# Recognizing a YhcH/YjgK/YiaL family protein with a nanobody

A binder that covers both greasy and charged side chains faces a chemical compromise. Burying hydrocarbon releases water favorably, whereas taking water from a charge is costly unless a partner replaces it. The site studied here, on a YhcH/YjgK/YiaL family protein from Aquimarina, posed this problem with leucine- and tyrosine-bearing strands and loops carrying glutamate and lysine.

Target sequence: MIIDTLDNANFYKTLSANIETAINYLKSTDLQSLELGKHEIDGNKVFALLLNYETQNEFKDKWEAHRKYLDIHYIIEGNERIAVANILDMNPITEYEKNEDFQLFKGKGAKLYLRKNDFIILGPNDVHQPGICFDDAVSEVRKIVIKAMI

Starting nanobody: QVQLVESGGGSVQAGGSLRLSCAASGKKVYNYPMGWFRQAPGKEREGVAALRNYTGYTYYADSVKGRFTVSLDNAKNTVYLQMNSLKPEDTALYYCAARSFPFLSITGEEDYNYWGQGTQVTVSA

Structure prediction before any mutation:
Amino acid sequence: MIIDTLDNANFYKTLSANIETAINYLKSTDLQSLELGKHEIDGNKVFALLLNYETQNEFKDKWEAHRKYLDIHYIIEGNERIAVANILDMNPITEYEKNEDFQLFKGKGAKLYLRKNDFIILGPNDVHQPGICFDDAVSEVRKIVIKAMI
Amino acid sequence: QVQLVESGGGSVQAGGSLRLSCAASGKKVYNYPMGWFRQAPGKEREGVAALRNYTGYTYYADSVKGRFTVSLDNAKNTVYLQMNSLKPEDTALYYCAARSFPFLSITGEEDYNYWGQGTQVTVSA
Repeated sequence: MIIDTLDNANFYKTLSANIETAINYLKSTDLQSLELGKHEIDGNKVFALLLNYETQNEFKDKWEAHRKYLDIHYIIEGNERIAVANILDMNPITEYEKNEDFQLFKGKGAKLYLRKNDFIILGPNDVHQPGICFDDAVSEVRKIVIKAMI
Repeated sequence: QVQLVESGGGSVQAGGSLRLSCAASGKKVYNYPMGWFRQAPGKEREGVAALRNYTGYTYYADSVKGRFTVSLDNAKNTVYLQMNSLKPEDTALYYCAARSFPFLSITGEEDYNYWGQGTQVTVSA
């Protein structure tokens, strides 16, 4: 798991070619004008999901992890908490779903603050729950999630 | 808040076709997974089809694969279920449902927060 700001993102380009492609896209694209939904960056290797949603209270049993893609979450507008834990500390509650690349878990973890221009990179061992509100206060978030094939 | 209104139900002979519509208001359905469910008399409600609009991923129950197609019209904020080659066993009350949150699996009924009133489909032999 890597949490940082977009200004520092160049440090992480050497992790993989697909992460470099993702970081270049974040730095070079007018994200404010981007339409909601899926945007291909490099076929099925790298693609973006532009989302606008409301934050909500944490669920104990709605944590997820991925096996095929890394997640890169970047906050365009608003803020949220994201809960993160190592997969070794979590209890799976479903089998891995190959078609959508996820598995559900229950447990506890650290809650990280994400605000405008923050990003987080989540690997296969980073079980997470995004979109958690502050003090039960629902707010809107505009976010891009880049899926980078491992 | 999301409100969902189904339409397009009715009676049809076996082998016929119907197209169900689910008009949404309050929020853009593009950001949320949508599902079609059905309940036959005396049976439990079952998932029929689902769509994660923002990725384009679709799910179909085995009993309807190749016959039913789910689709989205963003301009009308409406989800469709095209039902072809209908059978008497497709007779049911059909519900449209939406998630309140964009993440998580699209196949679990318990994760759907908003439900329409349902539209009746009757397929005669």

All structures, and all verdicts on whether binding rose, fell or held, came from computation rather than experiment. Residues are numbered sequentially along each chain, not by an antibody scheme. Each candidate carried one or two swaps in the nanobody's binding loops (CDR1, CDR2 and CDR3) and was compared with the baseline, the best design up to that point.

## 1. E110D

The first swap shortened the binder's Glu110, a CDR3 residue with no persistent hold on the target. The E110D variant's predicted affinity stayed about level with the baseline, which was retained. Aspartate found no partner either, so the same charge apparently remained outside the interface.

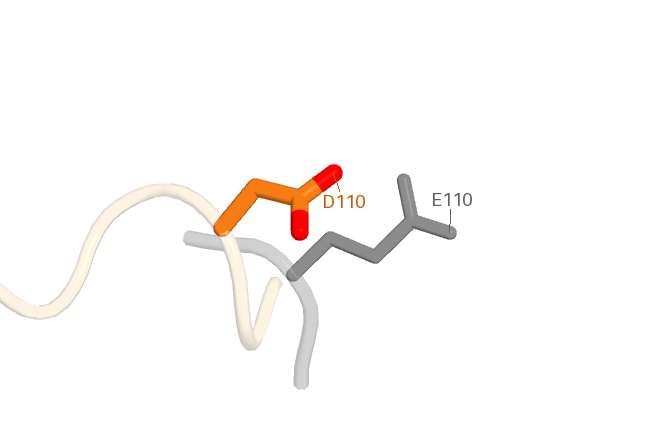
The E110D site, with the old side chain in gray and the new in orange; target residues, blue in these close-ups, are too distant to appear. Dashes in these pictures mark polar contacts in a single prediction; only those that persist from model to model count as bonds in the text.

## 2. Y30H and Y54R

The binder's Tyr30, in CDR1, rested against target Leu36. Its Tyr54, in CDR2, covered target Leu49 and Leu51 and shared a backbone hydrogen bond with Lys38. The modelled interface after Y30H and Y54R was less stable, and both swaps were dropped.

No reliable binding arrangement emerged, so new contacts could not be assigned. Placing a charged arginine over two leucines may have been costly, but its effect could not be separated from the histidine's.

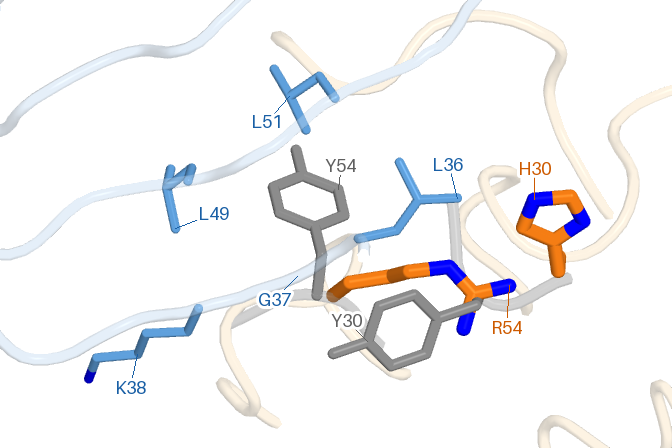
Y54R and Y30H beside target Leu36, Gly37, Lys38, Leu49 and Leu51.

## 3. V29F and Y30K

In CDR1, Val29 had no regular target contact, while Tyr30 lay against target Leu36. Once V29F and Y30K were introduced, the predicted interaction strengthened, and this candidate became the baseline.

Phe29 remained off the target, Lys30 only grazed target Glu35 and Leu36, and the binder's Phe101 lost contact with target Tyr53. These contacts did not explain the gain. A better-supported loop or a positive charge near Glu35 could have contributed, but neither swap was tested alone.

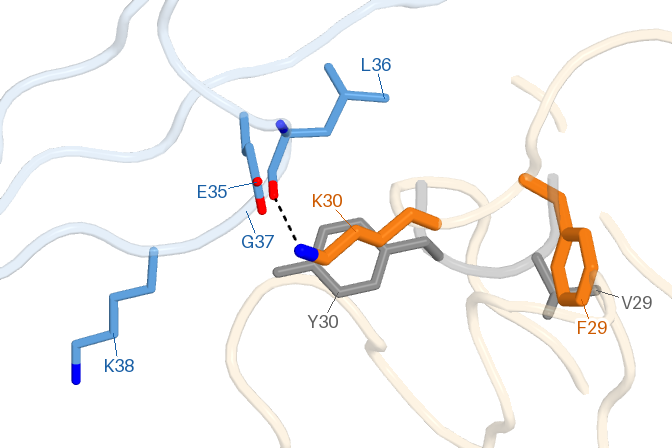
Y30K and V29F with target Glu35, Leu36, Gly37 and Lys38.

## 4. S100Y and D111Y

In CDR3, Ser100 brushed target Tyr53 and Glu54, and Asp111 formed a salt bridge with target Lys62. The double variant's computed affinity sank below the baseline, and it was set aside.

Tyr100 pressed against Tyr53 and Glu54, making a backbone hydrogen bond with the latter, while Tyr111 leaned on Lys62. Elsewhere, the binder's Tyr32 replaced Asn31 in bonding to the target's Asn52 backbone, and Phe101 and Pro102 gained contacts. The added packing perhaps failed to repay the lost charge pair, although either swap could have been responsible.

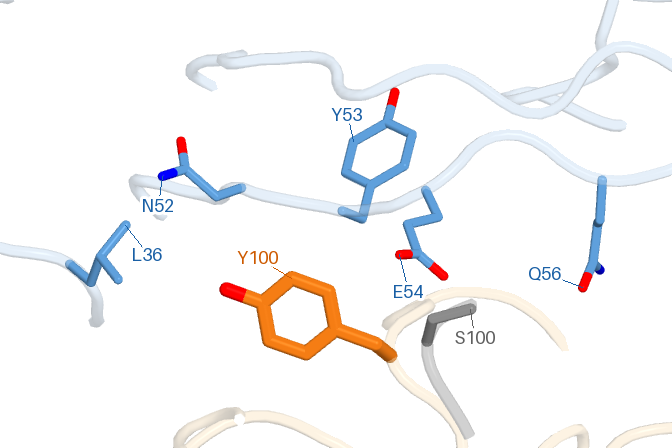
S100Y among target Leu36, Asn52, Tyr53, Glu54 and Gln56.

## 5. P33V

Pro33, in CDR1, made no lasting contact with the target. The interface after P33V was predicted to be more stable, and the swap was carried forward.

Val33 did not engage the target either, but in CDR3 Phe101 regained target Tyr53 and Pro102 reached target Leu51. The benefit was presumably indirect: removing proline's ring frees the backbone and may have let the neighboring loops settle better.

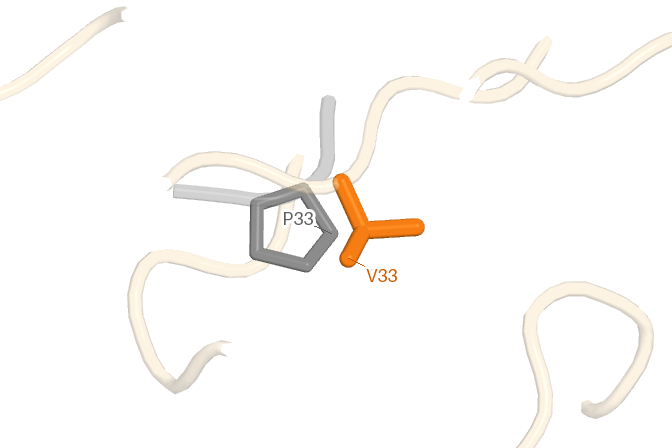
The P33V site, with no target residue near enough to be drawn.

## 6. S105F and E110W

In CDR3, Ser105 touched target Phe102, and Glu110 by now formed a salt bridge with target Lys62. Once S105F and E110W were introduced, the modelled interaction weakened sharply, and neither was kept.

Phe105 met the target's Leu104 instead of Phe102, and Trp110 found no partner. The binder's Phe103 reached target Lys143, but Thr55 lost target Leu49. Two bulky rings may have disturbed the seating of CDR3, with the blame unresolved between them.

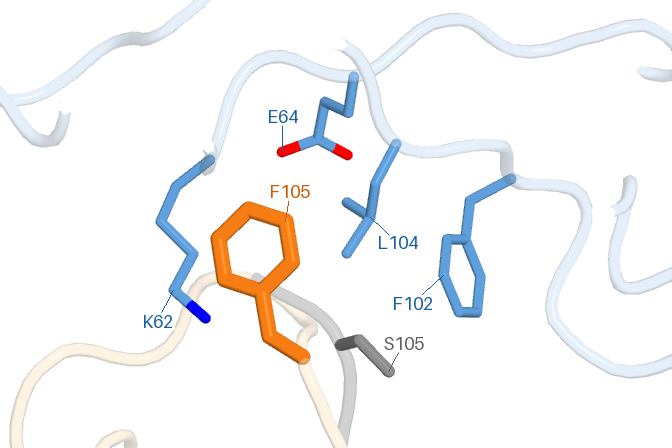
S105F near target Lys62, Glu64, Phe102 and Leu104.

## 7. E110D on the current baseline

This candidate shortened Glu110 again, now that it paired with target Lys62. The variant's expected affinity stayed roughly level, and the baseline stood.

Asp110 lost the salt bridge, while the binder's Lys28 gained contact with target Leu36. The bridge therefore seemed dispensable, possibly because Asp111 already served the same lysine.

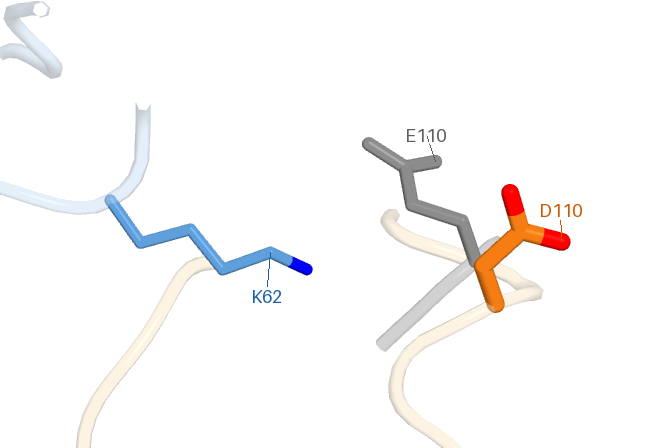
E110D with target Lys62.

## 8. R52Y

The binder's Arg52, in CDR2, formed a salt bridge with Glu100 in a target loop. The computed interface after R52Y was far less stable, and the swap was rejected.

Tyr52 had no consistent target contact, and a new touch between the binder's Asn31 and target Asn52 did not compensate. As a lone swap, this was good evidence that the arginine mattered, probably by supplying both the reach and the charge to meet Glu100.

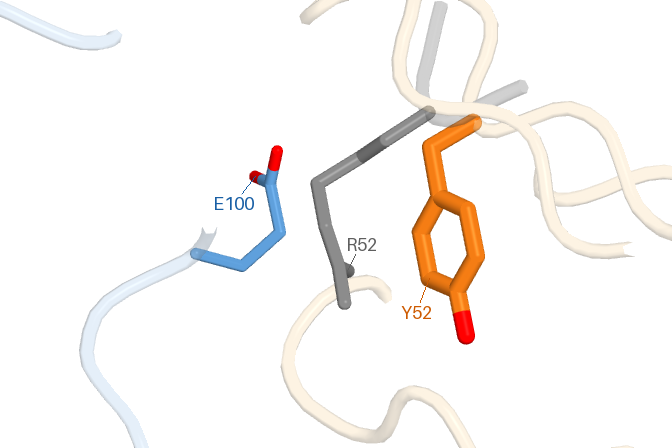
R52Y opposite target Glu100.

## 9. Y57T

Tyr57, in CDR2, hydrogen-bonded to target Glu97 and lay along Asn99 and Glu100. Once Y57T was introduced, the predicted interaction persisted essentially unaltered, and the baseline kept its tyrosine.

Thr57 touched only Glu100, suggesting that the other contacts were not essential. Threonine's compact, branched shape may have suited the local backbone well enough to offset their loss.

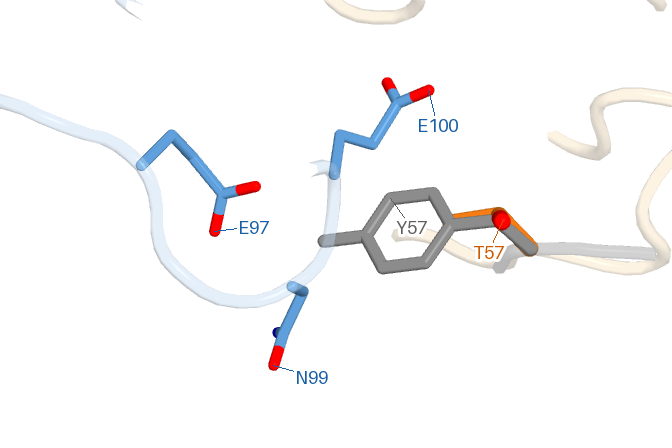
Y57T beside target Glu97, Asn99 and Glu100.

## 10. N31S and Y54F

Asn31, in CDR1, touched target Leu36 and Leu51 and hydrogen-bonded to the backbone of Leu50 and Asn52. Tyr54, in CDR2, covered target Leu49 and Leu51, with a backbone bond to Lys38. The double variant's modelled affinity remained about even with the baseline, so it was not adopted.

Ser31 kept only the Asn52 bond, Phe54 preserved the tyrosine's contacts, and the binder's Phe103 reached target Lys143. The ring at position 54 apparently mattered more than its hydroxyl, though opposing effects of the two swaps could have cancelled.

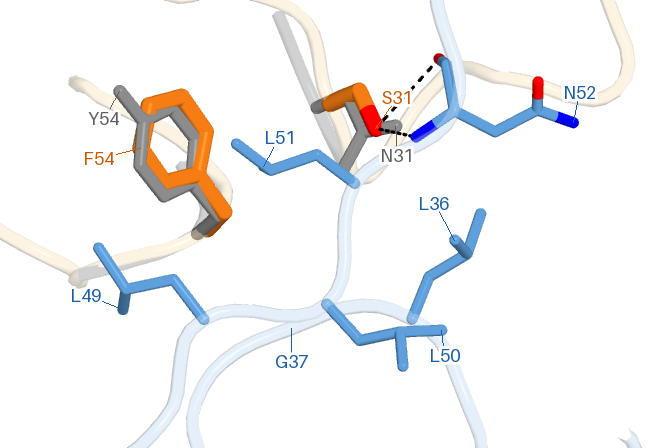
Y54F and N31S with target Leu36, Gly37, Leu49, Leu50, Leu51 and Asn52.

## 11. K30R and P102R

Lys30, in CDR1, rested on target Leu36, and Pro102, in CDR3, fitted against target Leu51 and Tyr53. The interface after K30R and P102R was predicted to be much less stable, and the candidate was discarded.

Arg30 paired with target Glu35. Arg102 left Leu51, touched Tyr53, Gln56 and Gly131, and hydrogen-bonded to Gln56 and the Pro130 backbone. The whole nanobody shifted: its Phe101 and Phe103 found new partners, but Lys28 lost target Asn52 and Glu140, and Thr55 lost Leu49. Replacing a compact proline with a long cation plausibly forced this move, although this pair alone could not establish that.

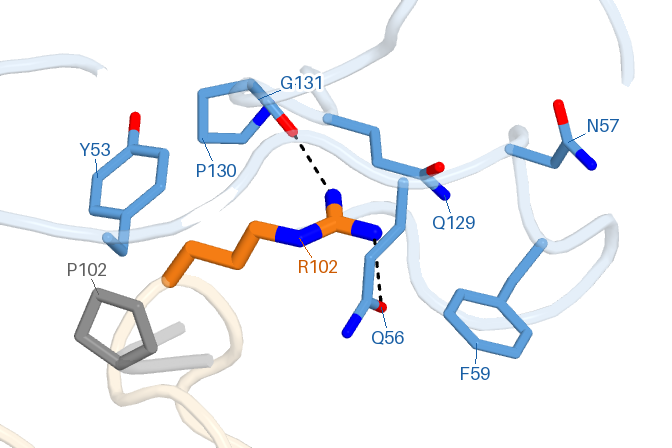
P102R amid target Tyr53, Gln56, Asn57, Phe59, Gln129, Pro130 and Gly131.

## 12. Y54H and F103I

Tyr54, in CDR2, covered target Leu49 and Leu51 and bonded to Lys38 through its backbone. Phe103, in CDR3, sat against target Leu51, Tyr53 and Pro130. Once Y54H and F103I were introduced, the computed interaction weakened greatly, and both were dropped.

The complex could not be modelled with confidence. Histidine is more polar than tyrosine, and isoleucine lacks phenylalanine's broad face, so either swap might have loosened the hydrophobic cover around Leu51.

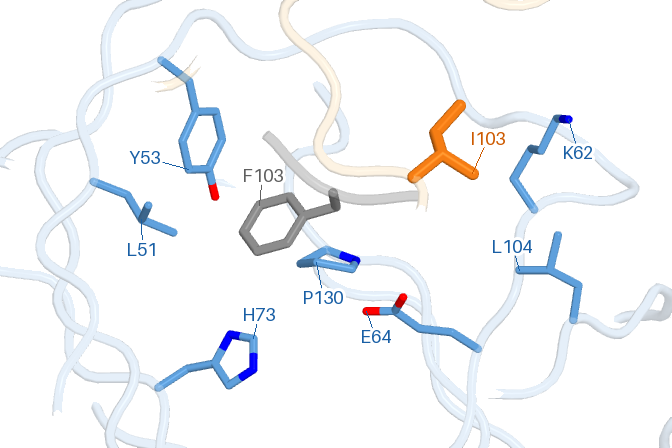
F103I with target Leu51, Tyr53, Lys62, Glu64, His73, Leu104 and Pro130.

## 13. D111W

Asp111, in CDR3, lay against target Lys62 and formed a salt bridge with it. The D111W variant's predicted affinity fell below the baseline, and aspartate stayed.

Trp111 touched target Phe59 and Lys62, while the binder's Lys28 and Phe103 gained target Leu36 and Val145, respectively. Together with candidate 4, this suggested that aromatic contact was a poor substitute for a negative charge here.

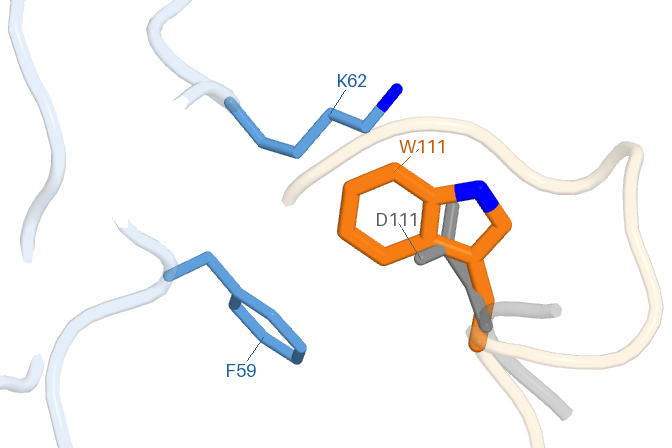
D111W next to target Phe59 and Lys62.

## 14. K28S

Lys28, in CDR1, ran along target Asn52 and formed a salt bridge with Glu140. The modelled interface after K28S was less stable, and the swap was not kept.

Ser28 held neither partner. Lysine probably served twice over, with its hydrocarbon stem providing packing and its charged tip meeting the carboxylate.

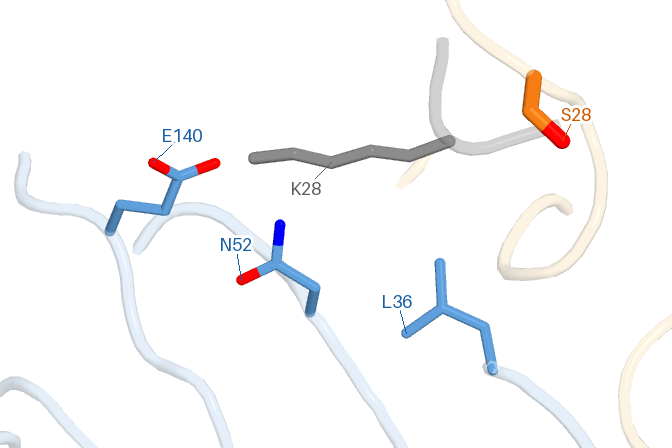
K28S with target Leu36, Asn52 and Glu140.

## 15. Y57Q

This swap returned to Tyr57, the CDR2 residue bonded to target Glu97 and resting on Asn99 and Glu100. Once Y57Q was introduced, the predicted interaction weakened, leaving the baseline unchanged.

Gln57 touched and hydrogen-bonded to Glu100 alone. Threonine had surrendered Glu97 and Asn99 without penalty, so those losses did not explain the result. Glutamine's flexible side chain may have cost more to immobilize.

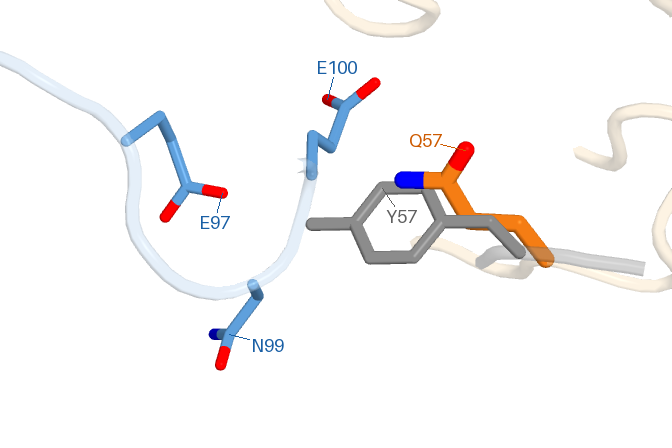
Y57Q beside target Glu97, Asn99 and Glu100.

## 16. L104G

The binder's Leu104, in CDR3, leaned on target Lys62. The L104G variant's computed affinity rose above the baseline, and it became the new baseline.

Gly104 made a backbone hydrogen bond to target Glu64. The binder's Phe103 gained target Val145, Ser105 met the target's Leu104, and Lys28 reached Leu36, while the Glu110 bridge to Lys62 disappeared. Removing the side chain probably let the loop approach more closely and present its backbone to the carboxylate.

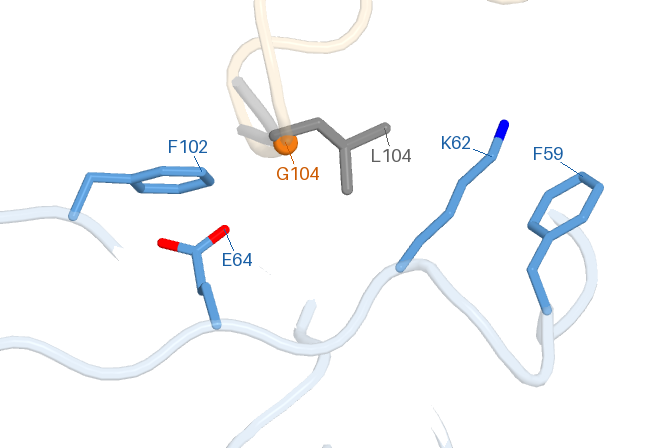
L104G near target Phe59, Lys62, Glu64 and Phe102.

## 17. K30R

Lys30, in CDR1 and still against target Leu36, was now swapped alone. The interface after K30R was predicted to be about as stable as before, and lysine was retained.

Arg30 kept Leu36 and added a salt bridge with target Glu35, whose benefit may have been offset by the cost of shedding water. This neutral result pointed to P102R as the likelier cause of the loss in candidate 11, although the baselines differed.

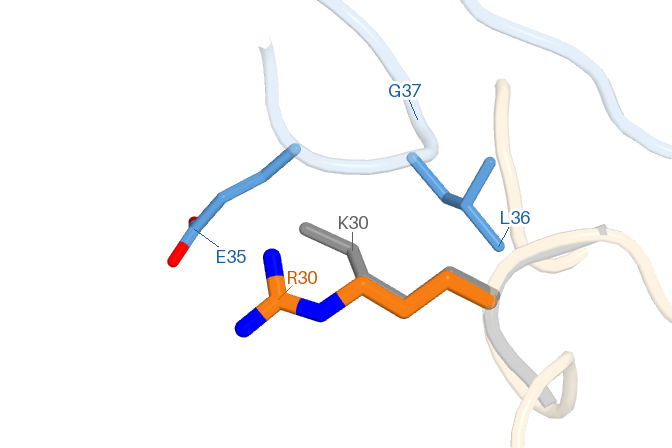
K30R with target Glu35, Leu36 and Gly37.

## The resulting design

The best design was candidate 16, carrying V29F, Y30K, P33V and L104G. It was predicted to bind far better than the starting nanobody, and its interface was modelled with confidence.

Final nanobody: QVQLVESGGGSVQAGGSLRLSCAASGKKFKNYVMGWFRQAPGKEREGVAALRNYTGYTYYADSVKGRFTVSLDNAKNTVYLQMNSLKPEDTALYYCAARSFPFGSITGEEDYNYWGQGTQVTVSA

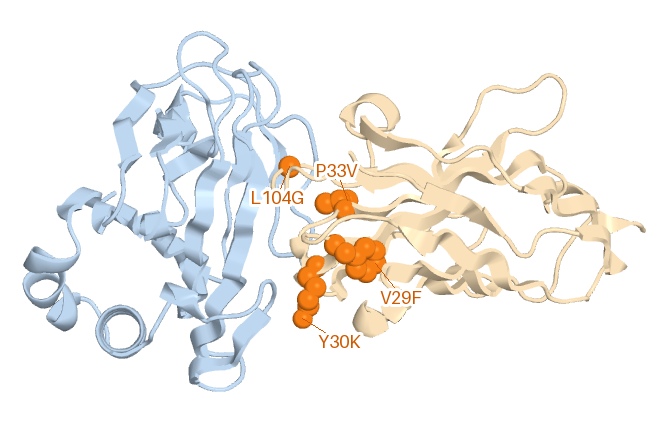
The final complex, with the target in pale blue, the binder in pale orange and the side chains changed from the start as orange spheres.

## What the target asks of a binder

The predictions favored a hydrophobic center over the target's Leu49, Leu51 and Tyr53, supplied by the binder's Tyr54, Phe101, Pro102 and Phe103. Tyrosine or phenylalanine suited position 54. Candidates with arginine or histidine there, arginine at 102 or isoleucine at 103 fared poorly, though each carried a second swap.

Around that center, they favored particular charge pairs: binder Arg52 with target Glu100 above all, then Lys28 with Glu140 and Asp111 with Lys62. Salt bridges from binder positions 30 and 110 appeared optional. Position 31 accepted asparagine or, alongside Y54F, serine for bonding to the target backbone, and position 57 accepted tyrosine or threonine better than glutamine.

The predictions also favored glycine at binder position 104, which opened the backbone to target Glu64, and valine at 33 and the Phe29–Lys30 combination, whose benefits were not traced to direct contacts. They disfavored trading the key charges for aromatic bulk, adding large rings at 105 and 110 together, and accepting new contacts at the expense of the established fit.